Design review of a minibinder against RecX

Target, the regulatory protein RecX from Francisellaceae: MSLSKEKNYLLYLLAKQDYSRKQLFDKLISRDNISLNEINSLLDEFEQNKWLSDERFADVFINSEIAKFRGKKRIINTAVYQKGLSLELVESCLENQELDWFELCRQCLNKKYRDINKLQADFKLKQKAMNYLIYNGFSFDEINFALNQS

Starting binder, 91 residues: MELEELREIFEELLRELDAISSSTSPEELIRIAERLAKALLELARSSGNPESVEGFARLIIARIRSGNVPSKALMKDAAEKALKLIEEASQ

The two are predicted to dock like this:
């Protein structure tokens, strides 16, 4: 199989958006007639040219998640399990942004639960709000701060 | 175009990219991306450059044509690669 078709396919994908190495690997492995060695050689070439960059992908991905008011735990989980990024890369990118996770948690809460006085007076509603924030990946300290100081 | 002139263009583009803020309009970002793509193509033609520079130009142009604004990070990677190649060619 000629790798020129696979190379053109990857360039077509990268022309639309950034991808992680894992995402491109998965797309190539699903195609018949390309060996693991050929896939890795092609992706190494793309990384050497900087057309493919997990660092660049992580930056774009993390910014998108922050815009949705996602917490640190969820961002790391998605980046590692779904996007195939290394934990070390994701943690480094997050540290460099110096994010205010307490404020992000407050914004996530306000996205769905706008009346804070109602939350403080209704224990069942407060529990639902807590579970929503846990699902979005916030720590207990961040959640307690948002629920008790909003 | 001479390599020194191209180097100056890429250095200016990097300074403009470093100045990007939340107030920077999408139209300004696209103009920077268009100038970057043009400079990358000129470098590729004037020096017999490796496919890497031409590939970046194609990616940036395709993003613009599809209605996507190329990211700051993509454009910085392209300009830095170009400057590295110009430096190597001048040795």
């Amino acid at each position: 199989m000629s790798l020129s078709k696979e190379k053109n396919y990857l360039l077509y994908l990268l022309a639309k958006q950034d991808y992680s190495r894992k995402q491109l690997f998965d797309k190539l492995i699903s195609r018949d007639n390309i060996s693991l060695n050929e896939i890795n050689s092609l992706l190494d070439e793309f990384e050497q040219n900087k057309w493919l960059s997990d660092e660049r992908f992580a930056d774009v991905f993390i910014n998108s998640e922050i815009a949705k008011f996602r917490g640190k735990k969820r961002i790391i989980n998605t980046a590692v399990y779904q996007k195939g990024l290394s934990l070390e890369l994701v943690e480094s990118c997050l540290e460099n942004q110096e994010l205010d996770w307490f404020e992000l948690c407050r914004q996530c809460l306000n996205k769905k639960y706008r009346d804070i006085n109602k939350l403080q007076a209704d224990f069942k509603l407060k529990q639902k709000a807590m579970n929503y924030l846990i699902y979005n990946g916030f720590s207990f300290d961040e959640i307690n701060f948002a629920l008790n100081q909003s | 175009m001479e390599l020194e002139e191209l180097r100056e263009i890429f250095e200016e583009l990097l300074r403009e990219l470093d100045a990007i803020s939340s107030s920077t309009s999408p139209e300004e970002l696209i103009r920077i991306a268009e100038r970057l793509a043009k400079a990358l193509l000129e470098l590729a033609r004037s020096s017999g450059n490796p496919e890497s520079v031409e590939g970046f130009a194609r990616l940036i142009i395709a993003r613009i044509r599809s209605g996507n604004v190329p990211s700051k990070a993509l454009m910085k990677d392209a300009a830095e690669k170009a400057l590295k190649l110009i430096e190597e060619a001048s040795q």

The site was a mostly helical surface, with a hydrophobic patch at target L11, L14, A15 and W51 and charged residues around it. From binder helix 3, L59 lay on the patch, S52 and F56 met target W51, and E51 and R63 formed salt bridges with target K7 and D18, respectively. Helix 4 faced target Q48, K50 and R56. All structures and binding outcomes here were computed, not measured.

Trial 1. With S52->K in place, the binder was predicted to underperform the current lead, the starting design. Like serine, lysine rested against target N49 and made a backbone hydrogen bond to target W51, so the contacts did not explain the loss.

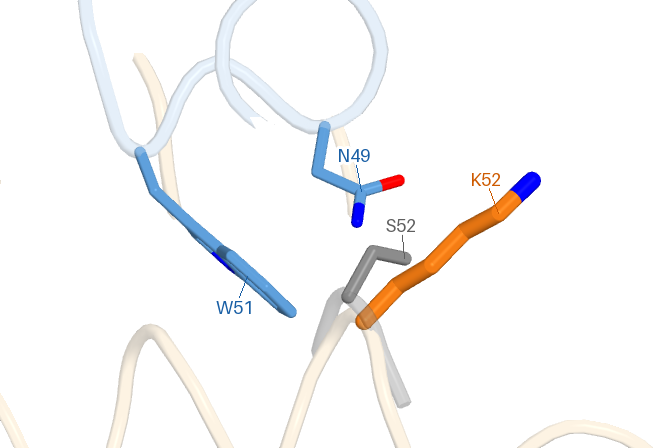
S52->K beside target N49 and W51, with the old side chain gray, the new one orange and target residues blue. Only one of the repeated predictions is pictured each time, with dashes for its possible hydrogen bonds; some don't hold up in repeat predictions, and the text doesn't count them.

Trial 2. The binder with L59->K was expected to bind far less avidly than the current lead. Leucine had covered target L11, L14, A15 and W51, and the variant could not be placed reliably. Burying a charge against that nonpolar patch was probably too costly.

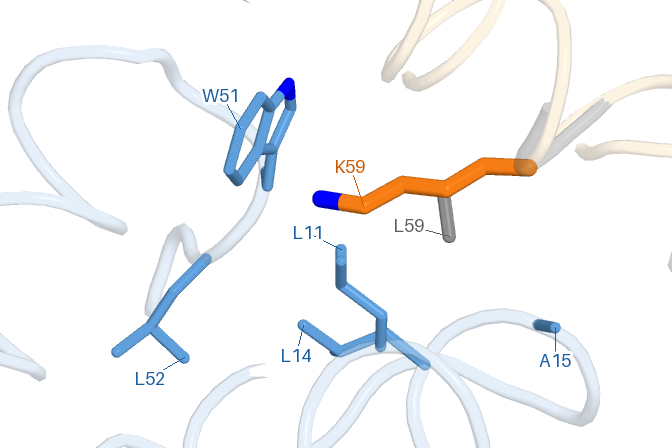
L59->K laid onto the earlier design's pose, with target L11, L14, A15, W51 and L52.

Trial 3. The binder with D77->Q was a much weaker predicted hit than the current lead. The aspartate, on helix 4, had formed salt bridges with target K50 and R56, and the variant's binding mode was uncertain. Glutamine is polar but neutral, which suggested that these basic residues needed a negative partner.

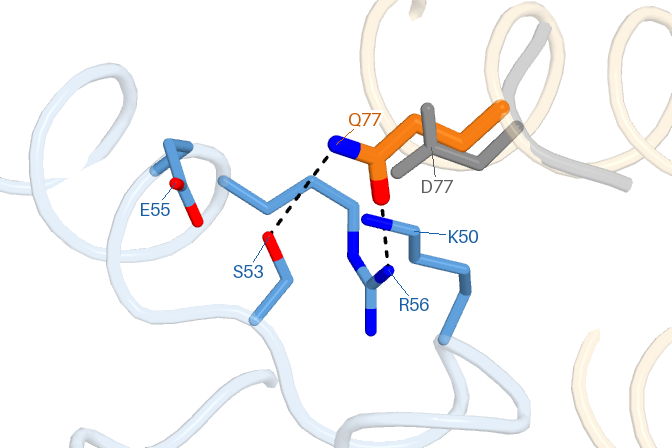
D77->Q with target K50, S53, E55 and R56.

Trial 4. With A73->H, predicted affinity fell below that of the current lead. Alanine on helix 4 had touched target R56, and histidine reached target D59 as well. The added contact did not help, perhaps because the rigid, polar ring fitted poorly there.

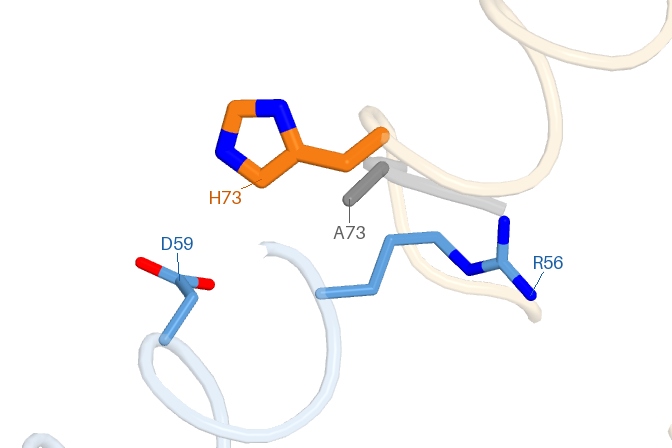
A73->H with target R56 and D59.

Trial 5. Upon R63->T and L74->Y, the complex was predicted to form far less readily than with the current lead. Binder R63 had hydrogen-bonded to the backbone of target L14, A15 and Q17 and paired with D18, while binder L74 had leaned on target R56. No dependable arrangement emerged. Threonine seemed too short to replace the arginine, but the swaps were not tested separately.

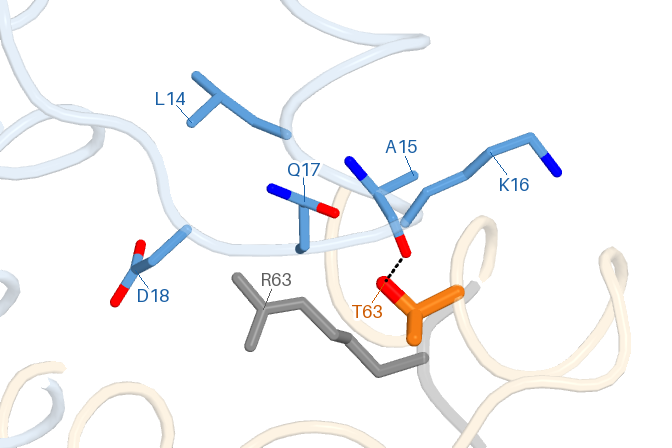
R63->T with target L14, A15, K16, Q17 and D18.

Trial 6. With S52->W and K81->R in place, the modelled binder fell far short of the current lead. Binder S52 had met target N49 and W51, and binder K81 had hydrogen-bonded to the backbone of target Q48. The variant's position was uncertain. Tryptophan may have crowded the serine's space, though arginine could also have contributed.

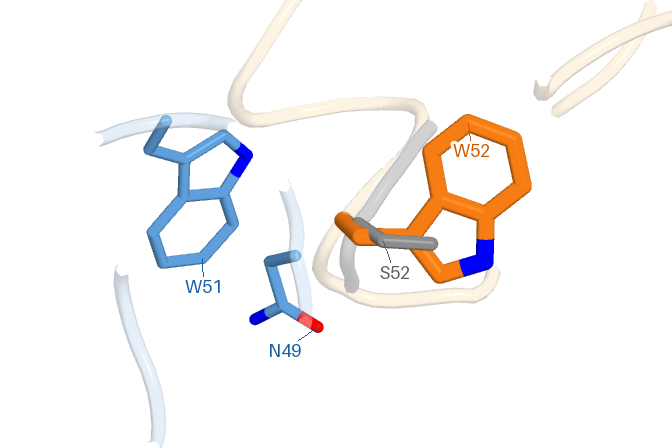
S52->W with target N49 and W51.

Trial 7. The binder with S66->K was expected to bind about as avidly as the current lead. This helix 3 serine had made no lasting contact, whereas lysine lay against target K16. Like charges may have offset the extra packing, and the swap was not kept.

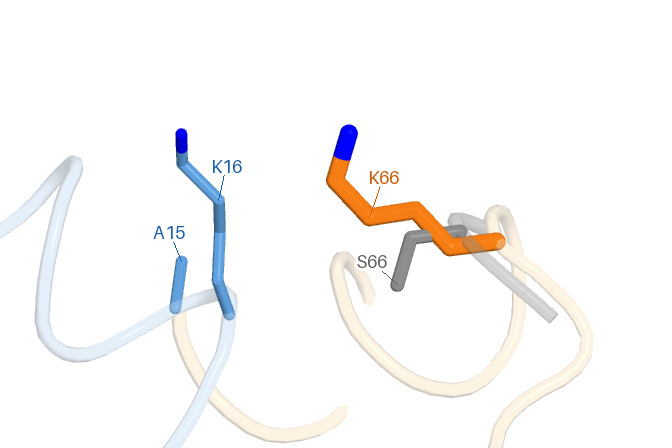
S66->K with target A15 and K16.

Trial 8. The binder with A62->S was a predicted hit comparable to the current lead. Alanine on helix 3 had only grazed target A15, and serine sat more closely against it. Either small side chain apparently fitted, and alanine stayed.

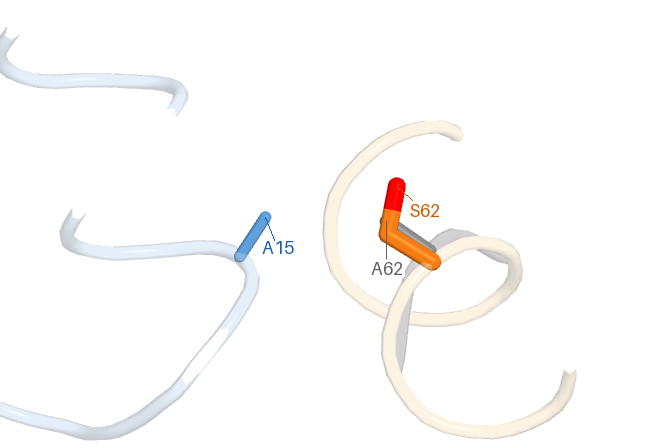
A62->S with target A15.

Trial 9. With D77->Y, predicted affinity fell far below that of the current lead. The swap removed the carboxylate that paired with target K50 and R56, and the complex could not be modelled with confidence. As with glutamine, lost charge was the likely cause, here perhaps compounded by bulk.

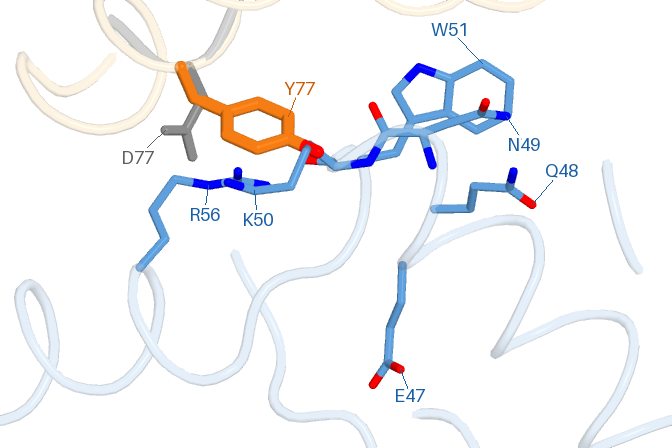
D77->Y laid onto the earlier design's pose, with target E47 through W51 and R56.

Trial 10. Upon L59->F and A73->E, the complex was predicted to form far less readily than with the current lead. Leucine had occupied the target's hydrophobic patch and alanine had touched target R56, but their replacements could not be located reliably. The ring may have been too large, or glutamate may have been repelled by target D59; neither effect was isolated.

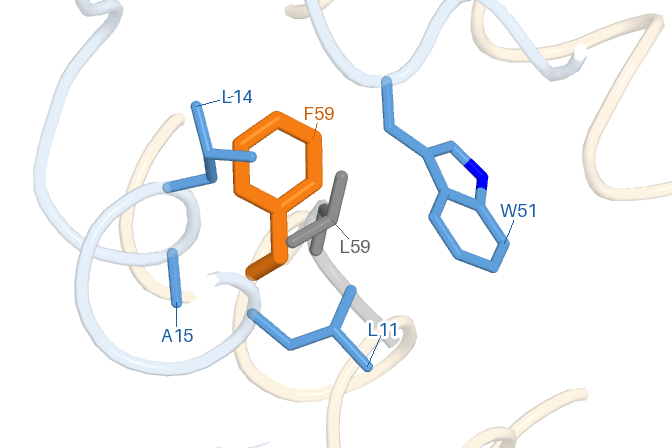
L59->F with target L11, L14, A15 and W51.

Trial 11. The binder with R63->W and D77->S was a far weaker predicted hit than the current lead. The swaps removed the charged partners of target D18, K50 and R56, and no credible binding mode remained. The earlier swaps of binder D77 suggested that its loss could suffice, leaving the cost of tryptophan unknown.

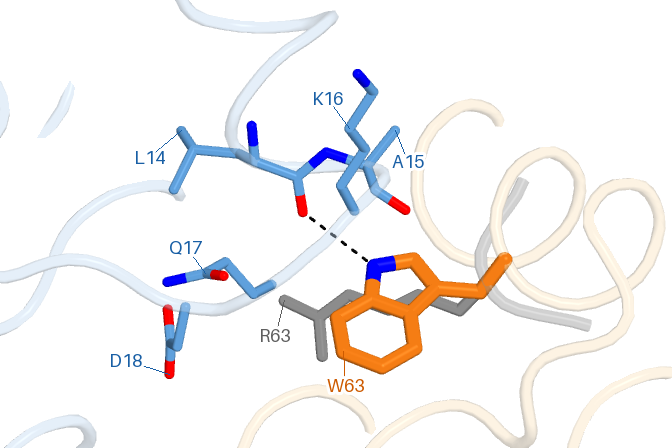
R63->W with target L14, A15, K16, Q17 and D18.

Trial 12. With N68->K, the binder was expected to bind more avidly than the current lead. The asparagine, in the loop between helices 3 and 4, had only brushed target K16. Lysine hydrogen-bonded to that residue's backbone, which apparently outweighed the loss of packing between binder S52 and target N49. This variant became the current lead.

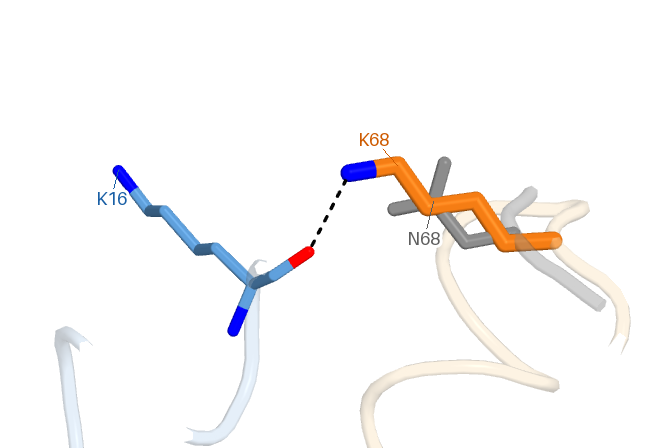
N68->K with target K16.

Trial 13. The binder with E51->D was a weaker predicted hit than the current lead. Glutamate had formed a salt bridge with target K7 and lain against target W51, despite the like charge of target E45 nearby. Aspartate scarcely reached K7 or W51. Since the charge was unchanged, the shorter side chain was the probable cause.

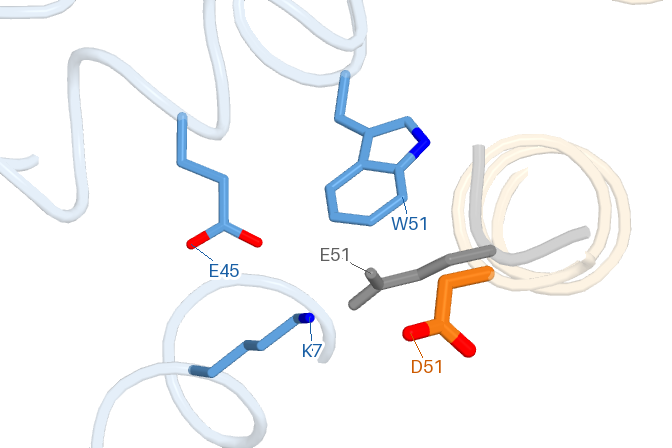
E51->D with target K7, E45 and W51.

Trial 14. With R58->L, predicted affinity stayed about level with the current lead. Arginine on helix 3 had rested on target L11, while leucine found no consistent partner. That contact seemed to contribute little, and arginine was retained.

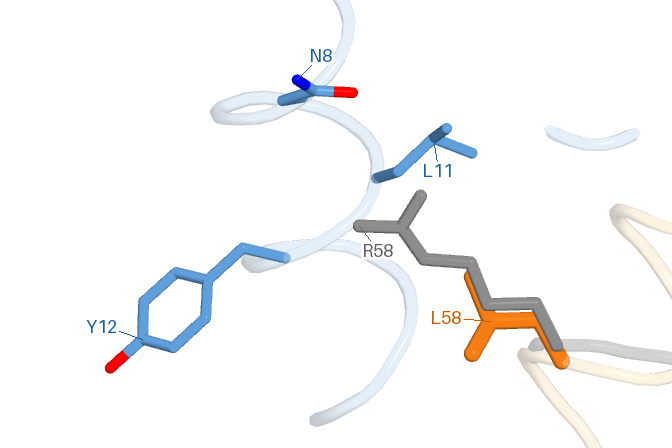
R58->L with target N8, L11 and Y12.

Trial 15. Upon A73->L, the complex was predicted to form more readily than with the current lead. Leucine kept alanine's contact with target R56 and added target D59, while binder R63 lost a contact with target K16. Histidine had reached the same pair in trial 4, so the gain probably came from leucine's shape and nonpolar surface, which can lie along the carbon stems of charged side chains. The swap joined N68->K in the current lead.

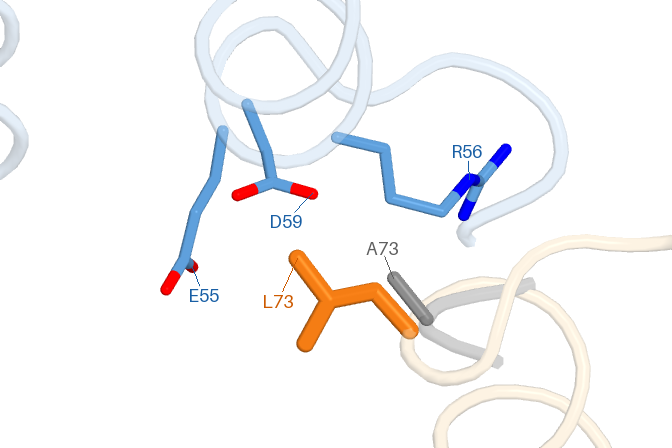
A73->L with target E55, R56 and D59.

Trial 16. With F56->L and K81->H in place, the binder was predicted to outperform the current lead. Leucine kept phenylalanine's packing against target K50 and W51 but gave up a contact with N49. Histidine traded lysine's hydrogen bond to the backbone of target Q48 for packing against N49 and K50. Binder S52 also regained target N49, and binder D77 settled against target K50. The helices may have fitted this stretch more snugly, although neither swap could be credited alone. Both were kept.

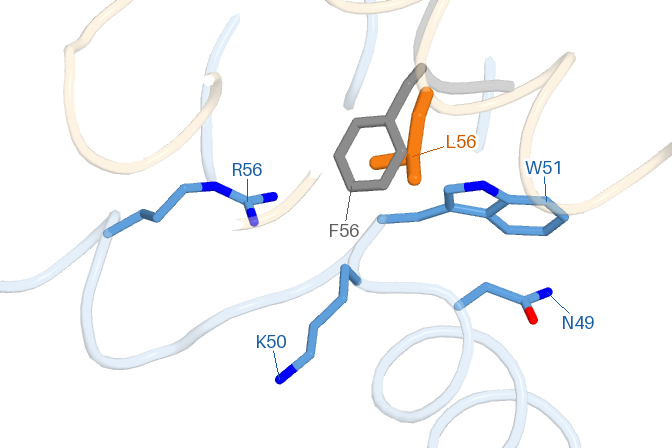
F56->L with target N49, K50, W51 and R56.

The best design overall carried F56->L, N68->K, A73->L and K81->H. Its interface was modelled with confidence, and it was predicted to bind far better than the starting binder.

Final binder: MELEELREIFEELLRELDAISSSTSPEELIRIAERLAKALLELARSSGNPESVEGLARLIIARIRSGKVPSKLLMKDAAEHALKLIEEASQ

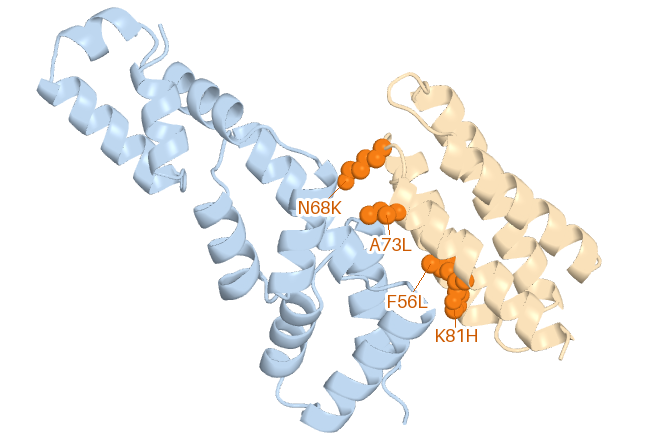
The whole final complex, with the target pale blue, the binder pale orange and side chains that differ from the start as orange spheres.

The predictions favored a binder anchored by leucine at 59, on the target's hydrophobic patch, and aspartate at 77, facing target K50 and R56. Glutamate at 51 had the length to reach target K7. Arginine at 63, which engaged target D18 and the nearby backbone, also looked worth keeping, although it was only changed alongside other swaps. Around this core, the predictions favored lysine at 68 for the backbone of target K16, leucine at 73 against target R56 and D59, and leucine at 56 together with histidine at 81 along target N49 to W51. Serine remained the preferred residue at 52, while binder positions 58, 62 and 66 tolerated the swaps tried without benefit.

The same predictions argued against a charge at binder position 59, a neutral residue at 77, a shorter acid at 51, lysine at 52 and histidine at 73. Aromatic residues at 52, 59, 63 and 74 were also suspect, but that evidence came only from paired swaps.